Designing a minibinder against a DinB-like protein

The starting design was an 82-residue helical minibinder, set against a DinB-like domain-containing protein from the Bacteroidota/Chlorobiota group.

Target: MDQFGYLVDEITALRTVVDGLPDEILGGRPEPDALTMKELYGAIATLDAEVRRTRVDRIVDEEEPDLAPVDVDAEVYDAGWNDRAIDDILQEVKGARRALTERLETLPLDAWHRAATLEDETLTLFGLVHRMTKNDFQRLRDLGYRLHGAHLSEDDEPLPT

Starting binder: GEDFNELIRIGRVLSGKGADVEEAKRVLEKYFNDDDAEEIVEILQDPDKENKAEKLREIMSSRTDKKQKIVLFLLMISIFFN

Backbone model:
């Protein structure tokens, strides 16, 4: 729980670094099937606002619901995120995470022991939030990899003439 | 590539297992002066994950160098990869 709210600070801590990057970098695809940096942030916002919120609400309201798997990367790929200003995207990421965190913080302890099924695995709300946190760290690692490449790799390569 | 994976590794290794403090310092000296690299290594040896993350975030917020901010961000992420 504390780690989940903690990530709001980590996600936004890079704002001054990300906001200074040109749109060509923020909206560029390193590979044809890869998300852009804007889409990586869009995936986090979409997860929190739509997928994760829905899963939390269903665990609370239903008996052992069968949660659908969601390919959020497919949902955000070329779905308009690259046309938005990065600052607006970051505000959406921050707002979605805070809203989800506030929803979780209002839940009584017995709600946290309620179960659901996801991809043939039974999870409590505790287990689901743990999985969300692990997924968040993987997504933040991917973002860090892109930022490392954008800022640090150029010190090794001469520019073409 | 290799430099990225080195940063993730030193943040994880120093926090939980036998660590090569000299290797961590060499990796960090690519990005920080000697005094700052030593400070970061000492922070990474703290067994309290939340205290480590708080101290790294404080250092990151005081920096103007974007490369140093990214390195500190990666170290903070690596603390919670368990």
């Amino acid at each position: 729980m504390d780690q989940f709210g903690y990530l709001v600070d980590e996600i936004t801590a890079l704002r001054t670094v990300v906001d200074g990057l040109p749109d060509e970098i923020l909206g560029g695809r390193p590979e044809p099937d890869a998300l852009t940096m804007k889409e990586l942030y869009g995936a986090i916002a979409t997860l929190d606002a739509e997928v994760r919120r829905t899963r939390v609400d269903r665990i609370v309201d239903e008996e052992e619901p069968d949660l659908a798997p969601v390919d959020v990367d497919a949902e955000v790929y070329d779905a308009g995120w690259n046309d938005r200003a990065i600052d607006d995207i970051l505000q959406e990421v921050k707002g979605a995470r805070r809203a989800l965190t506030e929803r979780l913080e209002t839940l009584p302890l017995d709600a946290w022991h309620r179960a659901a099924t996801l991809e043939d695995e039974t999870l409590t709300l505790f287990g689901l939030v743990h999985r969300m946190t692990k997924n968040d760290f993987q997504r933040l690692r991917d973002l860090g990899y892109r930022l490392h490449g954008a800022h640090l790799s150029e010190d090794d390569e001469p520019l073409p003439t | 590539g290799e430099d990225f994976n080195e940063l993730i590794r030193i943040g994880r290794v120093l926090s939980g297992k036998g660590a090569d403090v000299e290797e961590a310092k060499r990796v960090l000296e690519k990005y920080f002066n000697d005094d700052d690299a030593e400070e970061i290594v000492e922070i990474l040896q703290d067994p309290d994950k939340e205290n480590k993350a708080e101290k790294l975030r404080e250092i990151m917020s005081s920096r103007t160098d974007k490369k140093q901010k990214i390195v500190l961000f990666l170290l903070m992420i690596s603390i919670f990869f368990n």

Binder helix 5 lay along two helical stretches of the target, one bearing Y6, E10 and V17, the other running from F137 to H151. Helices 1 and 4 of the binder flanked it. All structures and effects described here came from computation rather than experiment. Each round added mutations to the template, the best design so far.

Round 1 introduced F4L, N5D, S78E and F81E, and predicted affinity rose. Binder S78 had made no lasting contact, while F81 had rested on target F137, Q138 and R141. Both new glutamates formed salt bridges with R141, and E81 still touched F137. The smaller L4 left R141 but kept target Y145 and H148, while D5 stayed clear. Pairing the arginine with acids probably helped, though no mutation was tested alone. This became the template.

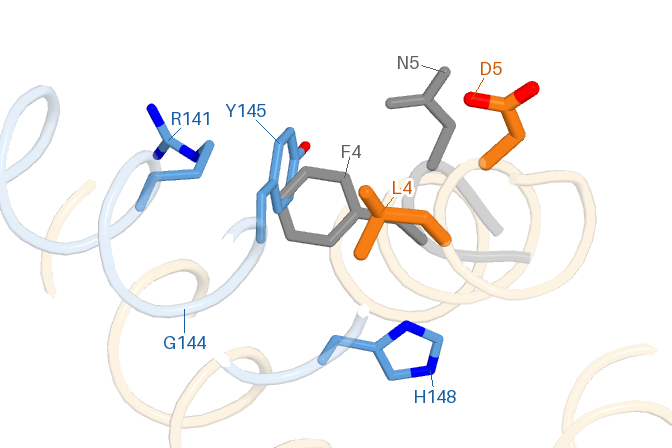
F4L and N5D near target R141, Y145 and H148, with old side chains gray, new ones orange and target residues blue. Throughout, dashed lines are the polar contacts of just the one model drawn; some don't hold up in repeat predictions, and the text doesn't count them.

Round 2, K67R with F80R, was predicted to be advantageous. Like the phenylalanine, binder R80 lay against target Y6 and F137, but it added a salt bridge to E10. Arginine plausibly suited this spot because its long stem can cover aromatic rings while its tip meets an acid. Binder R67 only grazed target L152 and D155, where the lysine had sat more firmly. Both mutations were kept.

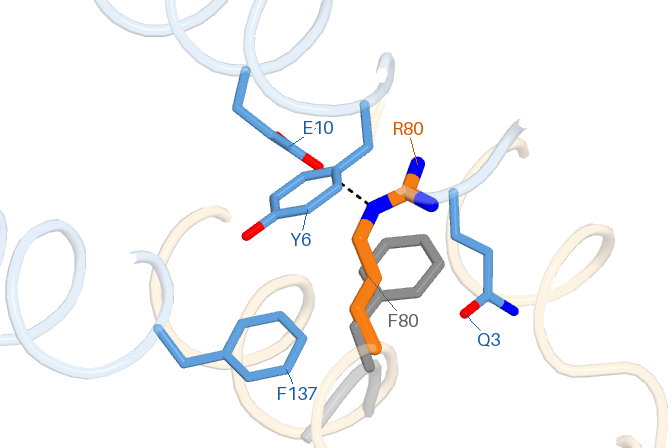
F80R with target Q3, Y6, E10 and F137.

In round 3, R12K, K66L, L74I and E78D were predicted to be severely damaging. Binder L66 retained target V17 and H151, D78 retained the bridge to R141, and K12 was off the interface. The branched I74 stayed on target G144 but traded R141 for Y145, and binder F73 lost target E10. Disturbed packing along helix 5 may have contributed.

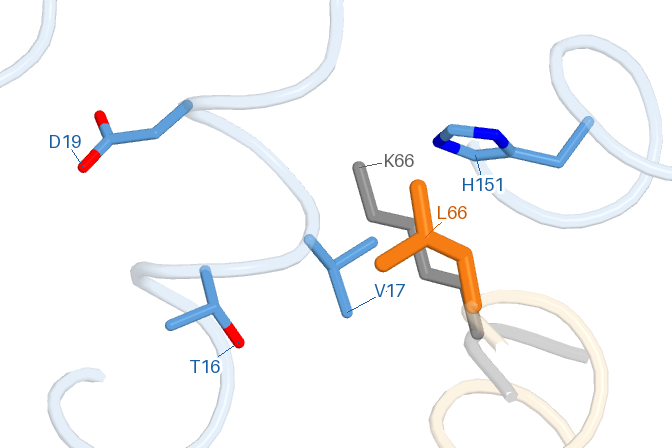
K66L with target T16, V17, D19 and H151.

Round 4 tried L4W, M76A and E81H, and the variant underperformed in silico. Binder W4 exchanged target H148 for G144, and A76 no longer reached target E10. H81 still touched target F137 but, lacking a negative charge, made no salt bridge with R141, a possible source of the decline.

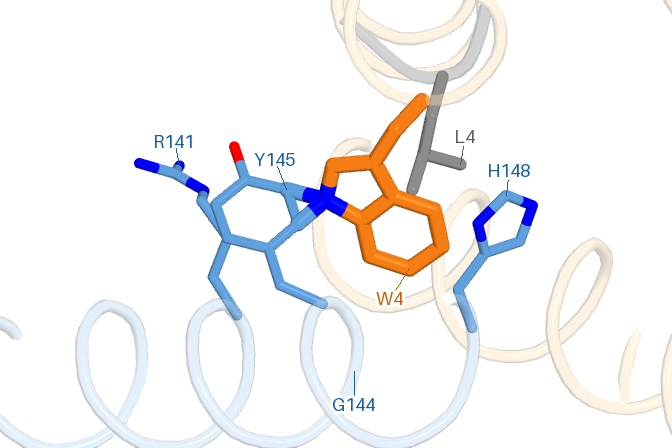
L4W with target R141, G144, Y145 and H148.

With K69W, I77M and E81S in round 5, the binder was predicted to bind more weakly. Its W69 spread over target A13, L14 and V17 but gave up a hydrogen bond to T16, while binder M60 lost A13 and L14. M77 extended to target E10, and S81 dropped the bridge to R141. The added packing apparently did not repay these losses.

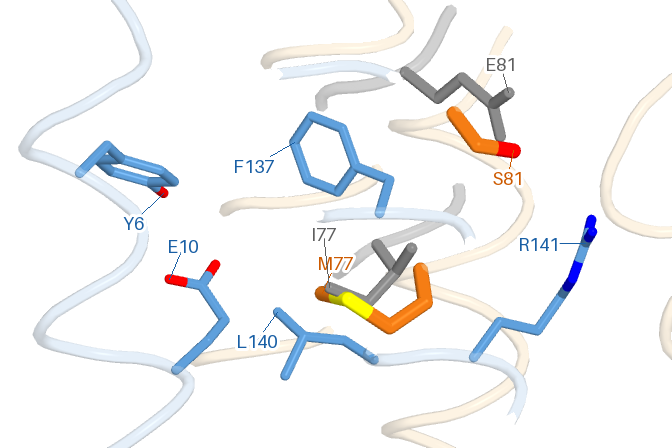
I77M and E81S with target Y6, E10, F137, L140 and R141.

The predicted effect of round 6, which combined R12E, R57H, I77L and E78W, was negative. Binder H57 left target D9, and W78 gave up the salt bridge to R141 with nothing in return. E12 made no lasting contact, and L77 kept target F137 and L140 while also touching R141.

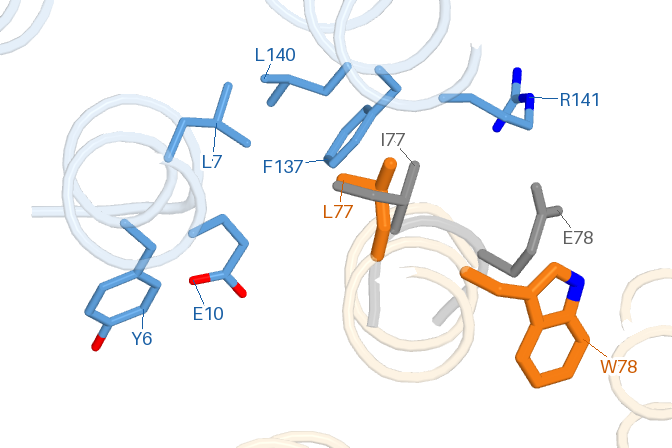
I77L and E78W with target Y6, E10, F137, L140 and R141.

Round 7 tested I77L alone, and it was predicted to be tolerated. Leucine covered the same hydrophobic patch as isoleucine, target F137 and L140, and its extra contact with R141 brought no evident gain. This suggested that the previous decline came from the other mutations. The template kept I77.

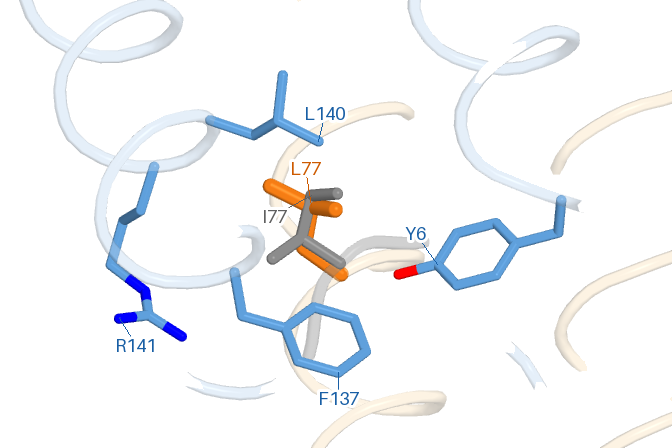
I77L with target Y6, F137, L140 and R141.

Predicted affinity fell sharply in round 8 with I8M, L74D, E78D and R80W. Binder L74 had sat on target R141 and G144, which D74 hardly reached. A glycine leaves a shallow hollow on a helix face, probably a poor home for a short, charged side chain. Binder W80 reduced the salt bridge with target E10 to a hydrogen bond, M8 loosened from Y145, and D78 still paired with R141.

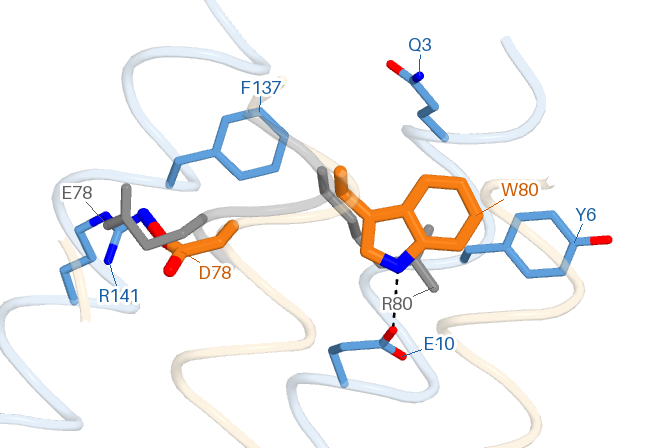
R80W and E78D with target Q3, Y6, E10, F137 and R141.

Round 9 paired R57I with R67Q and underperformed badly in silico. Binder R57 had leaned on target D9, and R67 had hovered near D155 and D156. Removing positive charge beside these acids may have mattered, but the variant could not be placed reliably on the target, so the cause remained uncertain.

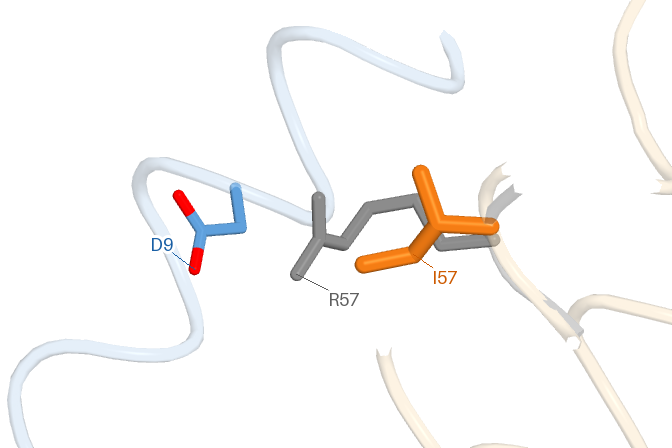
R57I near target D9, with the variant laid onto the template's pose.

Round 10 brought Y31H, K66R and M76R, and predicted affinity was essentially unchanged. Binder R76 turned simple contact with target E10 into a salt bridge, R66 kept H151 but lost V17, and H31 lost a faint touch on H148. Gains and losses may have cancelled, or E10, already paired with binder R80, had little more to offer. None was adopted.

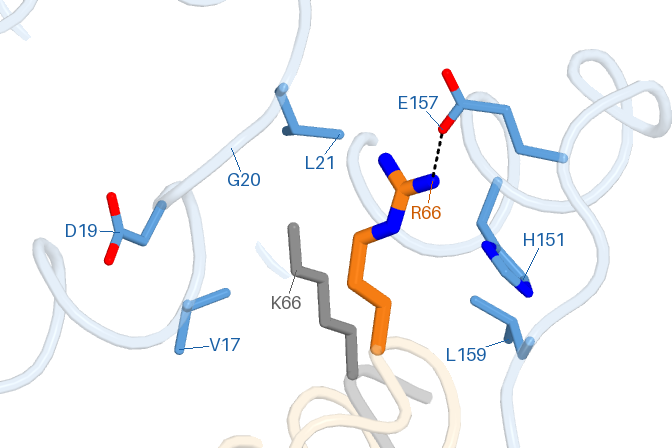
K66R with target V17, D19, H151 and their neighbors.

The mutations of round 11, I8Y, R12Y, I77M and E81W, were predicted to weaken binding greatly. Binder Y8 only brushed target Y145, where isoleucine had been seated, Y12 stayed clear, and M77 again reached target E10. W81 touched target F137 but forfeited the bridge to R141. As in rounds 4 and 5, losing that glutamate accompanied a decline.

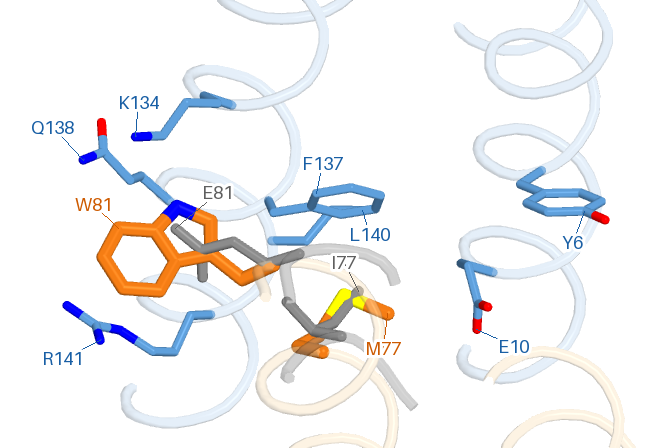
I77M and E81W with target E10, F137, L140 and R141.

For R57P, L74F and R80M in round 12, the predicted effect was strongly negative. The binder shifted on the target. Its P57 touched target A13 instead of D9, F74 traded R141 for Y145, and M80 kept Y6 and F137 without bridging to E10. Proline may also have distorted helix 4. A new salt bridge from binder K66 to target E154 did not rescue the variant.

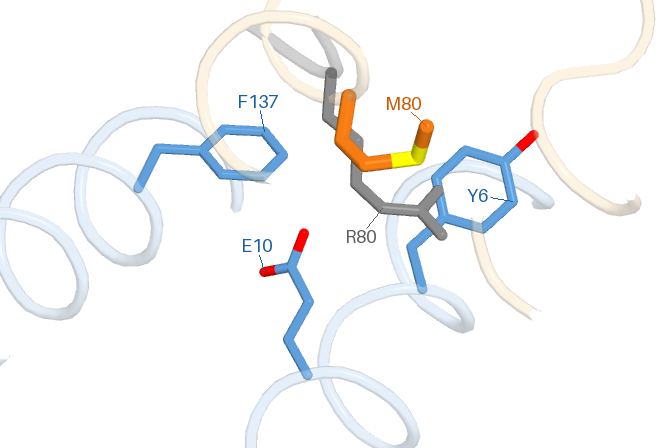
R80M with target Y6, E10 and F137.

Round 13 made the single mutation R12F, which was predicted to be neutral. Binder R12 had been close to the like charge of target R141, whereas F12 made no lasting contact. Any repulsion was presumably minor, and the template was unchanged.

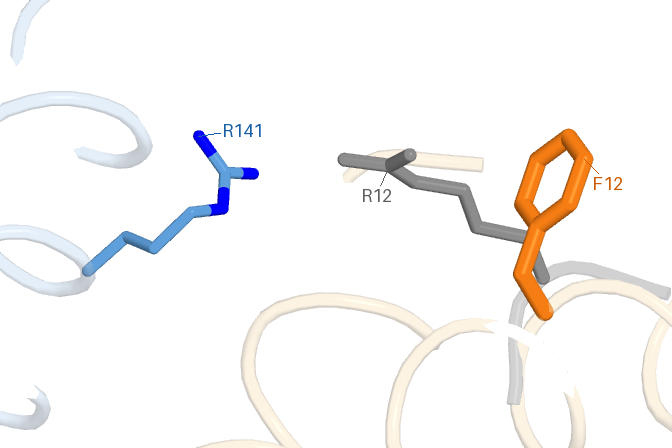
R12F near target R141.

In round 14, K69V, E78L and R80N were predicted to be damaging. Binder V69 kept target V17 but not the hydrogen bond to T16. L78 lost the bridge to target R141, and N80 lost the bridge to E10 while staying on Y6 and F137. Much of the packing survived, which pointed to the polar interactions as the likely loss.

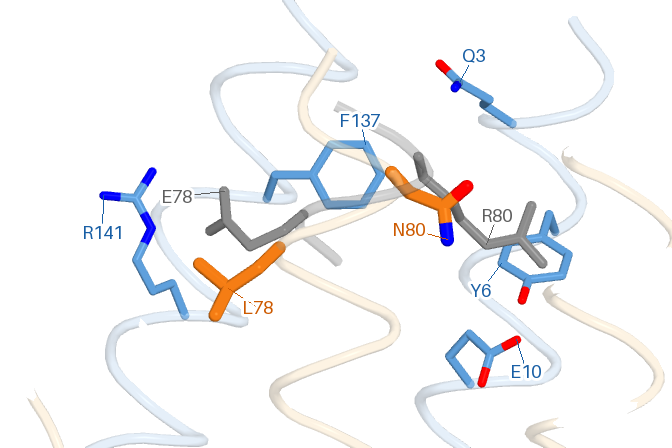
R80N and E78L with target Y6, E10, F137 and R141.

Round 15, with L28F, D65S and M76T, outperformed the template in silico. Binder positions 28 and 65 made no lasting target contact before or after, and T76 sat more lightly on target E10 than methionine had. Binder K69 even lost its hydrogen bond to target T16. The contacts did not explain the gain, but all three mutations were carried forward.

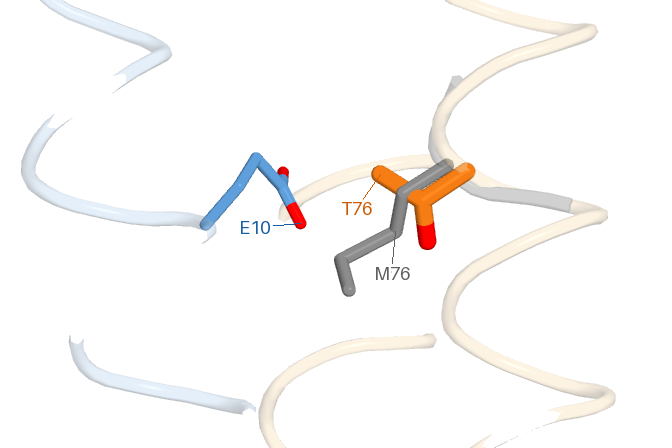
M76T beside target E10.

Predicted affinity fell steeply with E50Y and L74Y in round 16. Binder Y50 removed a negative charge near target D2 and just grazed Q3. Y74 touched the same target residues as leucine had, R141, G144 and Y145. The contacts offered no clear cause, although the ring may have fitted poorly over the glycine.

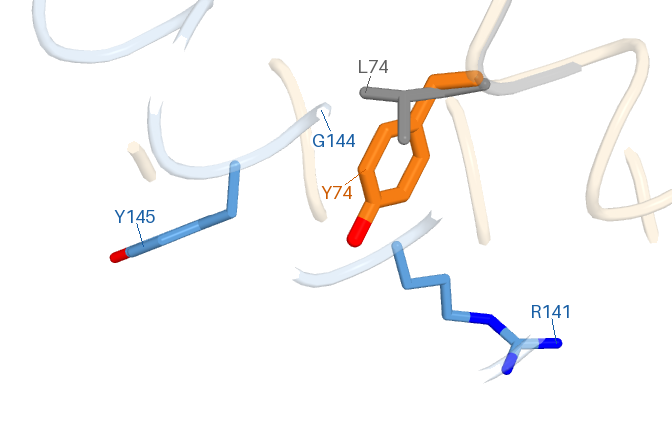
L74Y with target R141, G144 and Y145.

Round 17 tested I70T, and the binder was predicted to bind more tightly. Its I70 had contacted target V17, L147, H148 and H151. Threonine let go of H151, kept the others and added a hydrogen bond to H148. It is branched like isoleucine but carries a hydroxyl, which probably suited a site that is partly hydrophobic and partly polar. The mutation was kept.

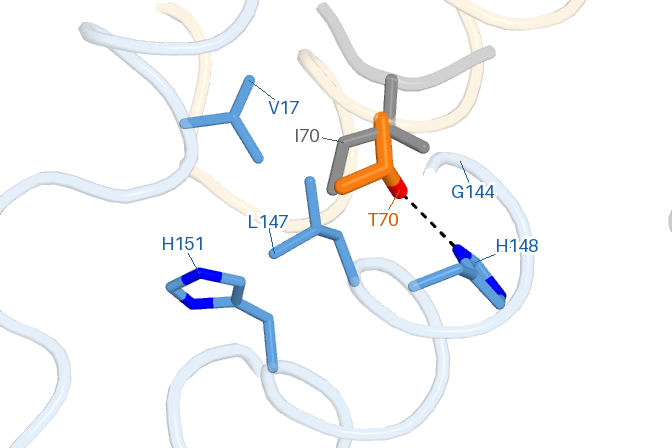
I70T with target V17, L147, H148 and H151.

This variant was the best overall and far outperformed the starting design in silico, with a confidently predicted interface. It carried the mutations of rounds 1, 2, 15 and 17.

Final binder: GEDLDELIRIGRVLSGKGADVEEAKRVFEKYFNDDDAEEIVEILQDPDKENKAEKLREIMSSRTSKRQKTVLFLLTIEIREN

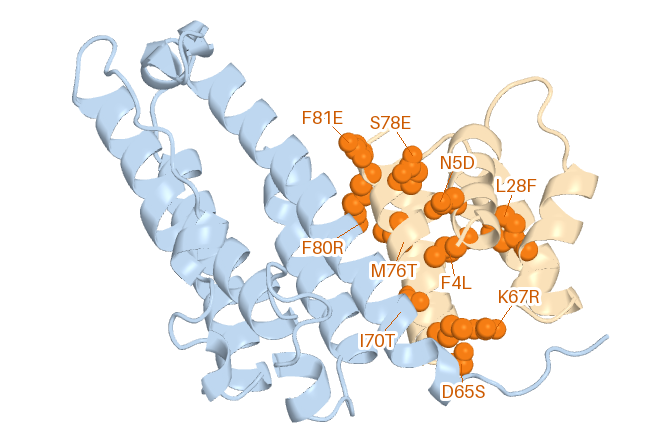
The final complex, with the target pale blue, the binder pale orange and side chains that differ from the start as orange spheres.

The predictions favored a binder whose helix 5 had a hydrophobic center and polar residues matched to the target on either side. In the center, binder F73 covered target L14, L140 and G144, L74 lay over G144, and isoleucine or leucine at 77 met F137 and L140. Beyond it, they favored glutamates at binder 78 and 81 for target R141, arginine at 80 for target E10, Y6 and F137, and threonine at 70 for target H148. Binder L4 added packing on target Y145 and H148, while positions 12 and 76 appeared more permissive.

The predictions argued against replacing binder L74, whether with an isoleucine, an acid or an aromatic, and against removing the charges at 78, 80 and 81. Every variant that replaced binder R57 also fared worse. These warnings all came from combined mutations, so they were less firmly established than the predicted benefit of I70T.